Fitting a nanobody to a DUF2442 protein

An exposed stretch of beta strand poses two chemical problems at once. Its backbone offers hydrogen bonds only to a partner in the right alignment, while the side chains around it make demands of their own. On this target, a bacterial DUF2442 domain-containing protein, those side chains mix oily groups with charges of both signs, so a binder has to cover the former without stranding the latter.

The target sequence: MITLKTPDERIKTVVFEDQSLVVGLMDGRRISTPLAWYPSLASATSAQLDEWEIIGAGDALHWARFDEDLSVSAMLRGFSSAAPSSPEADTY

The starting nanobody: EVQLVESGGGVVQPGGSLRLSCAASGFTVSGVNLYWYRQAAGIERELIASILKSGSIGYVDSVKGRFTISRDNSENTMYLQMNSLRAEDTGLYYCAALEITRIRPGGYVIDEYWGQGTLVTVSS

Predicted structure:
């Protein structure tokens, strides 16, 4: 019988590279999210990007400067309840 | 050696008050993010209050206005003042600390430390 690791979505590492936010989890998974999905982060300087704070149950990032929250669960879905083509979609 | 030790738990009647302490050793409380969690029987731990390295404070709605988080850098201790206690506040209360270390430009590692918990029982 294969014993699976217990999921642990608390954040262990935070890396900005190649215009992406790469978050490593305590359970060893890594999630790469393009900064372009979040216009405030995409236009931020590297100093402004570094201003994140861990919030929630250790499973989300917060930028007070941009009032931007980014949870691990949102990053894992990658796609909202609708398909994530919408970061570049027009809103009326 | 990094340690967090909670104290101040006990039995209290509804409407009463308790003050929890989280004494830290091996790091300074002013340099990290600090959190209080609670765990009721059969439920996952839930975050209830935070005080960040920046000094920013947050509470979940269920404790807002009743609980106050603070830290005392001279005593290297975090506190949770709990007022107007309710039966649903019963649980094991843990403190936690997150230490953030820059490993390179744009790269960080987060280390997480936990206490062993202190029990709070609210019953008439």
């Amino acid at each position: 019988m294969i014993t699976l690791k217990t999921p642990d979505e608390r954040i262990k590492t935070v890396v900005f590279e190649d215009q992406s936010l790469v978050v490593g989890l305590m359970d060893g998974r890594r999630i790469s999210t393009p900064l372009a999905w979040y216009p405030s982060l995409a236009s931020a300087t590297s100093a402004q990007l570094d201003e994140w704070e861990i919030i929630g149950a250790g499973d989300a990032l917060h930028w007070a400067r941009f009032d931007e929250d980014l949870s691990v669960s949102a990053m894992l879905r990658g796609f909202s309840s609708a398909a994530p083509s919408s970061p570049e979609a027009d809103t009326y | 050696e990094v340690q967090l030790v909670e104290s101040g738990g006990g039995v209290v009647q509804p409407g009463g008050s308790l003050r929890l302490s989280c004494a830290a050793s091996g790091f300074t409380v002013s340099g990290v993010n600090l959190y209080w969690y609670r765990q009721a029987a059969g439920i996952e731990r839930e975050l209830i209050a935070s005080i960040l390295k920046s000094g920013s404070i947050g509470y979940v709605d269920s404790v807002k206005g009743r609980f106050t988080i603070s830290r005392d850098n001279s005593e290297n201790t975090m506190y949770l003042q709990m007022n107007s206690l309710r039966a649903e506040d019963t649980g094991l209360y843990y403190c936690a600390a997150l230490e953030i270390t820059r490993i390179r430009p744009g790269g960080y590692v987060i280390d997480e430390y936990w206490g062993q918990g202190t029990l709070v029982t609210v019953s008439s």

Every structure and every shift in binding here is computed, not measured. Residues are numbered sequentially along each chain, not by an antibody scheme. All mutations are in the binder, and each variant is built on and compared with the incumbent, the best design so far.

At the start, the binder's CDR3 loop pairs backbone to backbone with target K12, V14 and F16, while CDR1 and CDR2 meet a second strand at target E53 and I54.

1. The first variant combines Y108→M and I110→V. Both CDR3 residues pair with the target's backbone. Y108 also packs against target V14, D50 and W52 and hydrogen-bonds to D50, while I110 rests on target K12, T13, W52 and I54. If I had to sum up the prediction in a word, it'd be worse. No reliable bound structure emerges. Losing an aromatic ring, a hydroxyl and a methyl group could loosen the fit, but the two mutations' effects can't be separated.

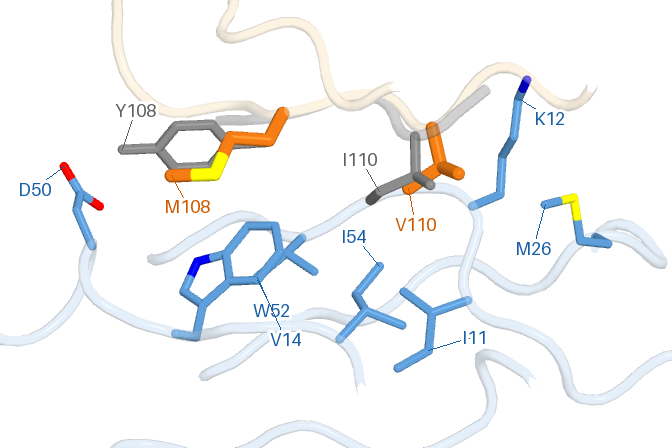
Y108→M and I110→V near target K12, V14, D50 and W52, with old side chains gray, new ones orange and target residues blue. These views use one predicted model apiece and draw its polar contacts as dashes; the description keeps to bonds found in a majority of the models.

2. Next come S56→K and G106→H. S56 in CDR2 has no lasting contact, and G106 in CDR3 makes only a backbone hydrogen bond with target F16. So here's the deal with this variant: it is predicted to bind better, and it becomes the incumbent. H106 keeps the backbone bond, settles against target F16, S46 and D50, and hydrogen-bonds to D50. A polar ring plausibly suits this part-aromatic, part-polar patch. K56 finds no steady partner, though a contribution from it can't be excluded.

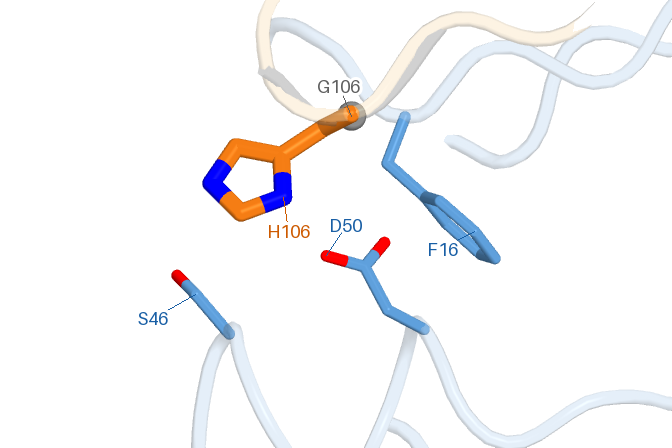
G106→H beside target F16, S46 and D50.

3. This variant pairs Y35→L with Y108→T. In the incumbent, Y35 of CDR1 only grazes target I54 and G56, while Y108 engages target V14, D50 and W52. Computed for the pair: much weaker binding. The complex can't be modelled with confidence. Threonine is probably too short to bridge the acid and the tryptophan as tyrosine does, but the leucine may share the blame.

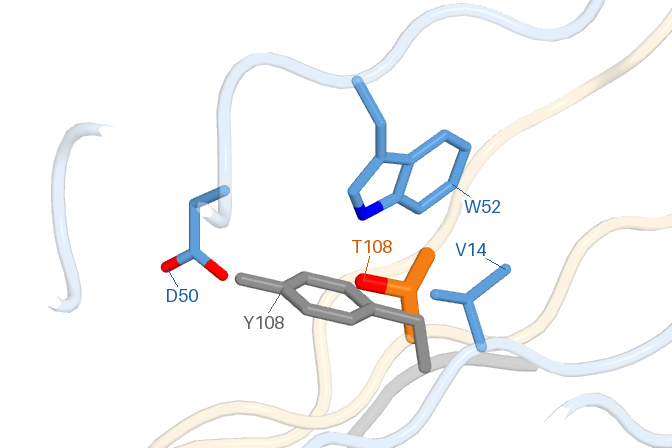
Y108→T with target V14, D50 and W52.

4. Now K53→R joins G107→V. K53 in CDR2 holds no steady contact, and G107 just brushes target V14 and V15. In a word, the forecast is better, and both mutations carry forward. V107 packs against target V15, while R53 stays unengaged. Elsewhere, binder L52 picks up target I55 and H106 hydrogen-bonds to target S46, although binder R104 loses its salt bridge to target E17. Valine favors strand geometry and adds hydrophobic contact, a reasonable explanation that this double mutation can't prove.

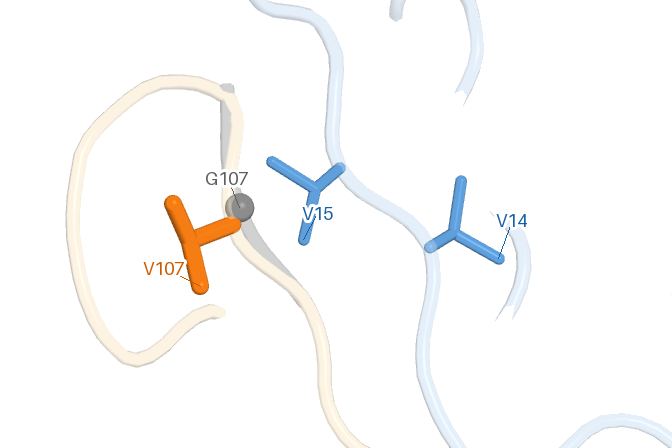
G107→V next to target V14 and V15.

5. V107→P and I110→R alter the CDR3 strand, where V107 leans on target V15 and I110 fits against target K12, T13 and I54. Here's the deal: predicted binding is far worse. There is no trustworthy pose to inspect. Proline tends to distort strands, and arginine would bring a positive charge close to target K12, so either could upset the pairing.

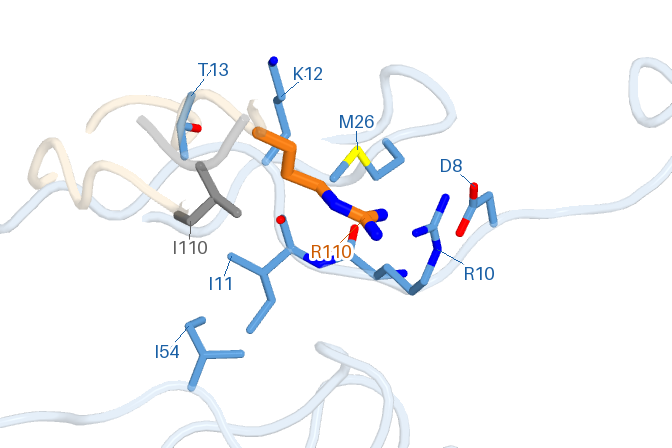
I110→R, overlaid on the earlier design's pose, near target R10, K12, T13 and I54.

6. V109→D comes with I110→Y. V109 skims target K12 and T13, while I110 packs against both and against target I54. The computed result is much weaker binding, with no dependable placement on the target. Tyrosine may be too bulky for the isoleucine's niche, and aspartate is generally a poor strand former.

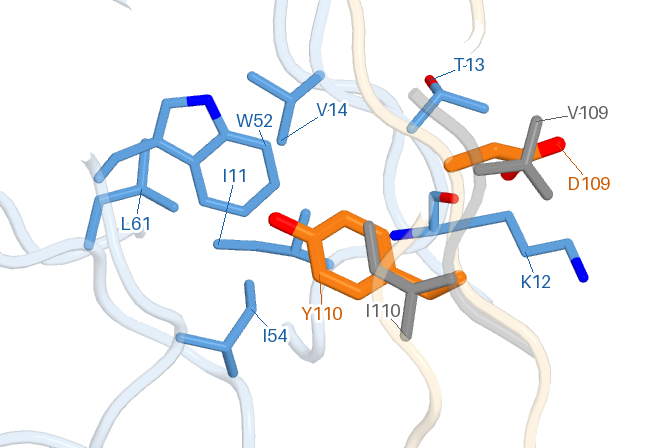
V109→D and I110→Y, overlaid on the earlier design's pose, among target K12, T13, W52 and I54.

7. The next mutations are Y35→F and R53→Y. In this incumbent, Y35 hydrogen-bonds to the backbone of target G56 and lies against target A57, while R53 has no regular partner. Summed up briefly, the prediction is far worse. F35 scarcely reaches target G56, and Y53 only grazes target W52. Binder N33, L47 and L52 also lose their respective contacts with target I54, A57 and I55. The missing hydroxyl may help seat this whole face, although Y53 could be disruptive too.

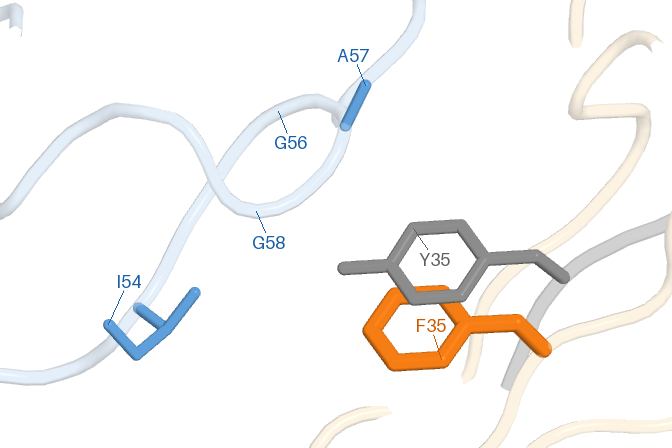
Y35→F beside target I54, G56, A57 and G58.

8. I110→E and D111→E change two neighbors. I110 covers target K12, T13 and I54, and D111 forms a salt bridge with that same lysine. The deal with this variant is that it's expected to bind far worse. Its bound arrangement is uncertain. D111→E preserves the charge, so the likelier cost is putting a water-loving carboxylate where isoleucine packs.

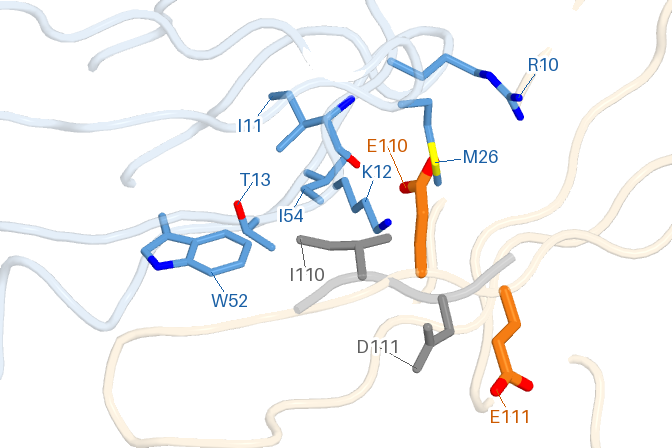
I110→E and D111→E near target R10, K12, T13 and I54.

9. Y35→W is paired with R53→K, which restores the starting lysine. Y35 contacts target G56 and A57, and R53 touches nothing consistently. Computed for these two: much weaker binding. W35 makes only glancing contact with target G56, A57 and G58, and K53 remains free. A larger ring apparently can't stand in for a hydroxyl placed to meet the target's backbone, though the lysine's effect isn't isolated.

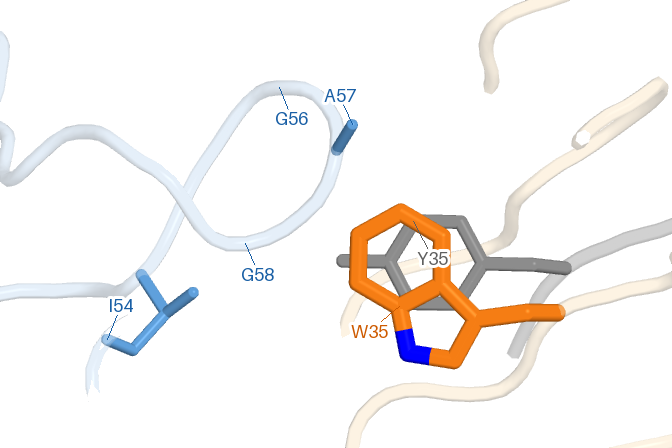
Y35→W with target I54, G56, A57 and G58.

10. R53→Y returns, this time with I110→Q. R53 lacks a stable contact, whereas I110 sits on target K12, T13 and I54. My short summary of the prediction is far worse. No convincing complex results. Glutamine is uncharged, which hints that polarity or the loss of branching is enough to cause trouble at binder position 110. The caveat is that Y53 also appears in variant 7.

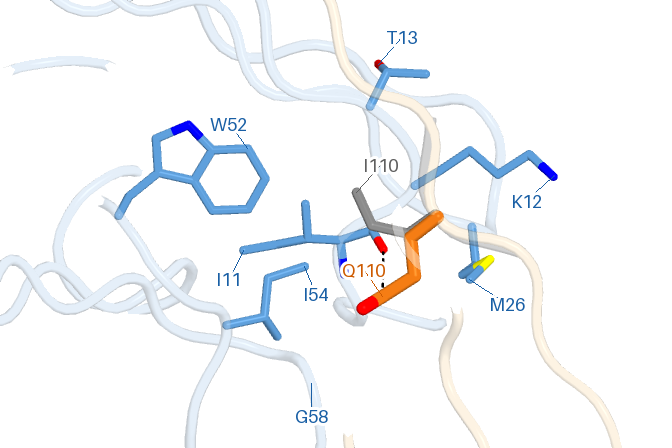
I110→Q among target I11, K12, T13 and I54.

11. L52→G and I100→A trim two side chains. Binder L52 packs against target I55, and I100 in CDR3 against target W52 and I54. So here's the deal: modelled binding is about the same, and the incumbent stays. G52 loses its contact and A100 keeps only target W52, while H106 drops its bond to target S46. However, binder N33 now packs against target I54, and R53 hydrogen-bonds to the backbone of target W52. These gains may offset the losses.

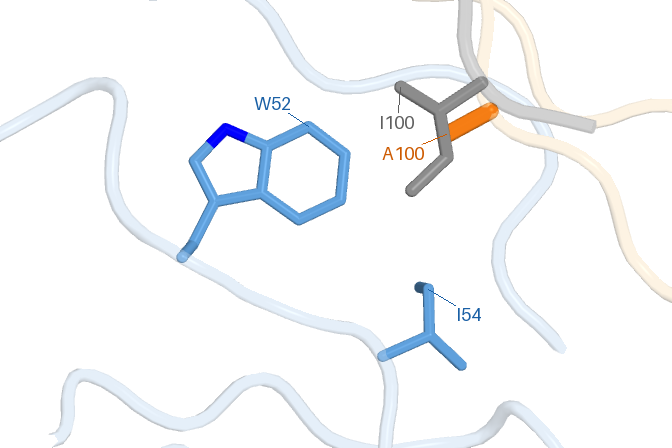
I100→A beside target W52 and I54.

12. R53→H accompanies I110→W, replacing an unengaged arginine and the isoleucine that lies on target K12, T13 and I54. The calculation gives much weaker binding and leaves the pose unresolved. Tryptophan is hydrophobic, but like tyrosine it may be too large to let the two backbones meet.

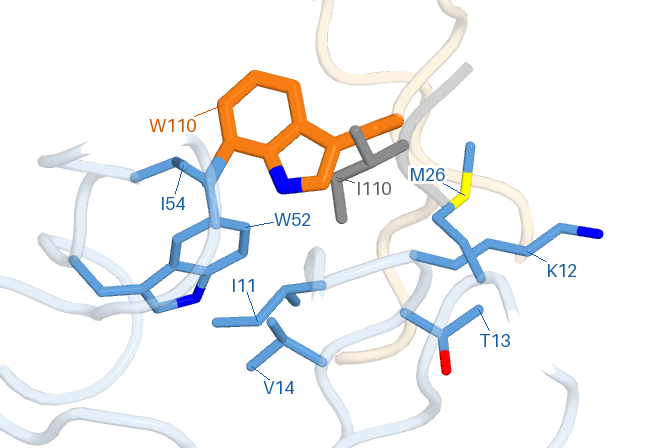
I110→W near target K12, T13, W52 and I54.

13. Y35→D and L52→F change the residues facing target G56 and A57, and target I55, respectively. In one word, the prediction is worse. D35 has no lasting contact, and H106 loses its bond to target S46. F52 spreads across target E53, I55 and Y92, and binder S54 gains a backbone hydrogen bond to target E53. Those additions seem insufficient to pay for losing the tyrosine.

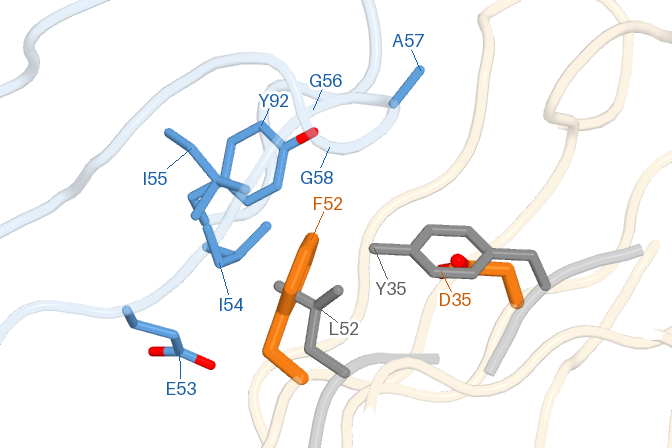
Y35→D and L52→F with target E53, I55, G56, A57 and Y92.

14. I100→V comes with V109→T. I100 packs against target W52 and I54, and V109 lightly touches target K12 and T13. Here's the deal with this pair: it is predicted to bind better, making it the new incumbent. V100 retains target W52, T109 hydrogen-bonds to the backbone of target K12, and H106 gains packing against target D50. Threonine keeps valine's branched shape while adding a hydroxyl, which may reinforce the strand pairing. The smaller V100 could help as well.

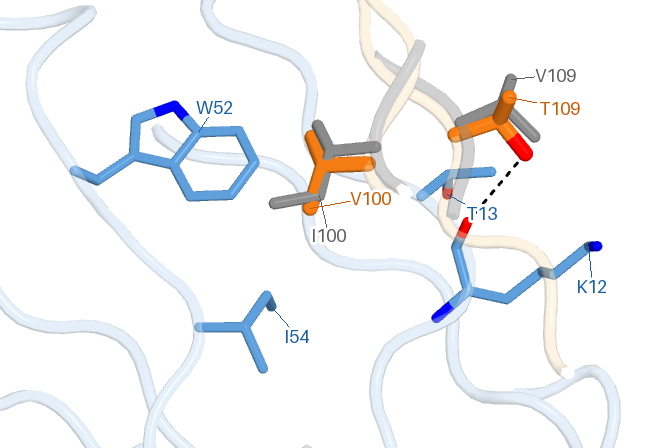
I100→V and V109→T near target K12, T13, W52 and I54.

15. N33→V and S50→I make two polar positions hydrophobic. N33 in CDR1 hydrogen-bonds to the backbone of target I54, and S50 in CDR2 has no steady partner. Computed for this variant: weaker binding. V33 packs against target I54, and I50 against target Y92. Binder Y35 and S54 gain hydrogen bonds to target G58 and E53, but I110 and E112 lose their packing against target I11 and M26. The binder may shift at CDR3's expense, and the asparagine's bond is gone too.

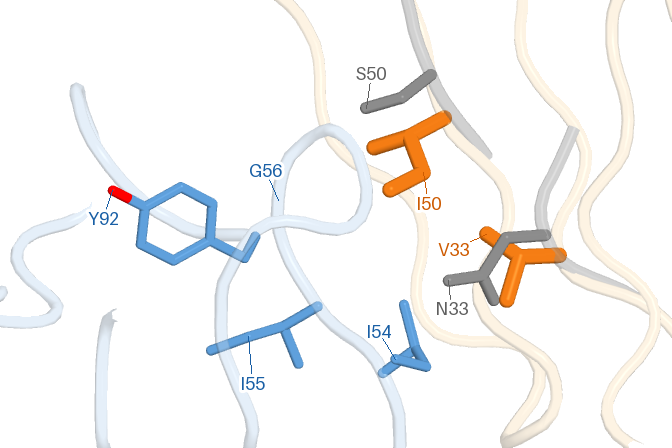
N33→V and S50→I beside target I54, I55, G56 and Y92.

16. S54→D is combined with Y108→I. S54 in CDR2 sits at the fringe of target E53, while Y108 holds target V14, D50 and W52. If I had to sum up the prediction, it'd be far worse. With no credible pose, the reasons are conjecture: isoleucine lacks tyrosine's ring and hydroxyl, and aspartate may repel target E53.

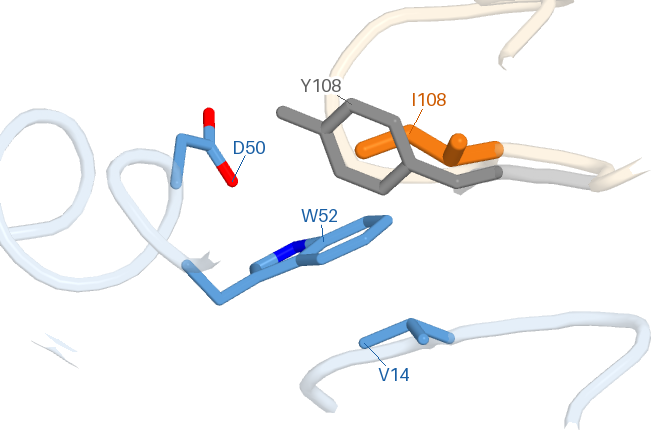
Y108→I with target V14, D50 and W52.

The best design overall is variant 14, which is predicted to bind far better than the start and has a confidently modelled interface. It carries K53→R, S56→K, I100→V, G106→H, G107→V and V109→T.

Its sequence: EVQLVESGGGVVQPGGSLRLSCAASGFTVSGVNLYWYRQAAGIERELIASILRSGKIGYVDSVKGRFTISRDNSENTMYLQMNSLRAEDTGLYYCAALEVTRIRPHVYTIDEYWGQGTLVTVSS

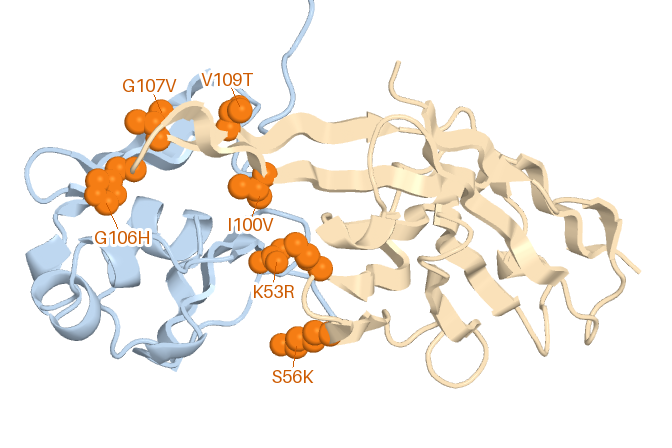
The final complex, with the target pale blue, the binder pale orange and side chains that differ from the start shown as orange spheres.

What does this target want from a binder? The predictions favor a CDR3 strand that pairs with the target's backbone from K12 to F16. Along it they favor a polar ring at 106 for target F16, S46 and D50, a small branched hydrophobe at 107 for target V15, tyrosine at 108 for target D50 and W52, threonine at 109 and isoleucine at 110. Acidic residues at binder 111 and 112 meet target K12 and R10. In CDR1, the favored N33 and Y35 hydrogen-bond to the backbone of target I54 and G56. Binder positions 52 and 100 look more forgiving and tolerate smaller side chains.

The predictions argue against replacing binder Y35, Y108 or I110, since every variant that does so fares worse, even with a close chemical relative. They also suggest avoiding proline or aspartate at binder 107 and 109, respectively, and not trading a hydrogen bond to the target's backbone for extra hydrophobic contact. Because all the mutations come in pairs, the patterns that recur across variants deserve the most weight.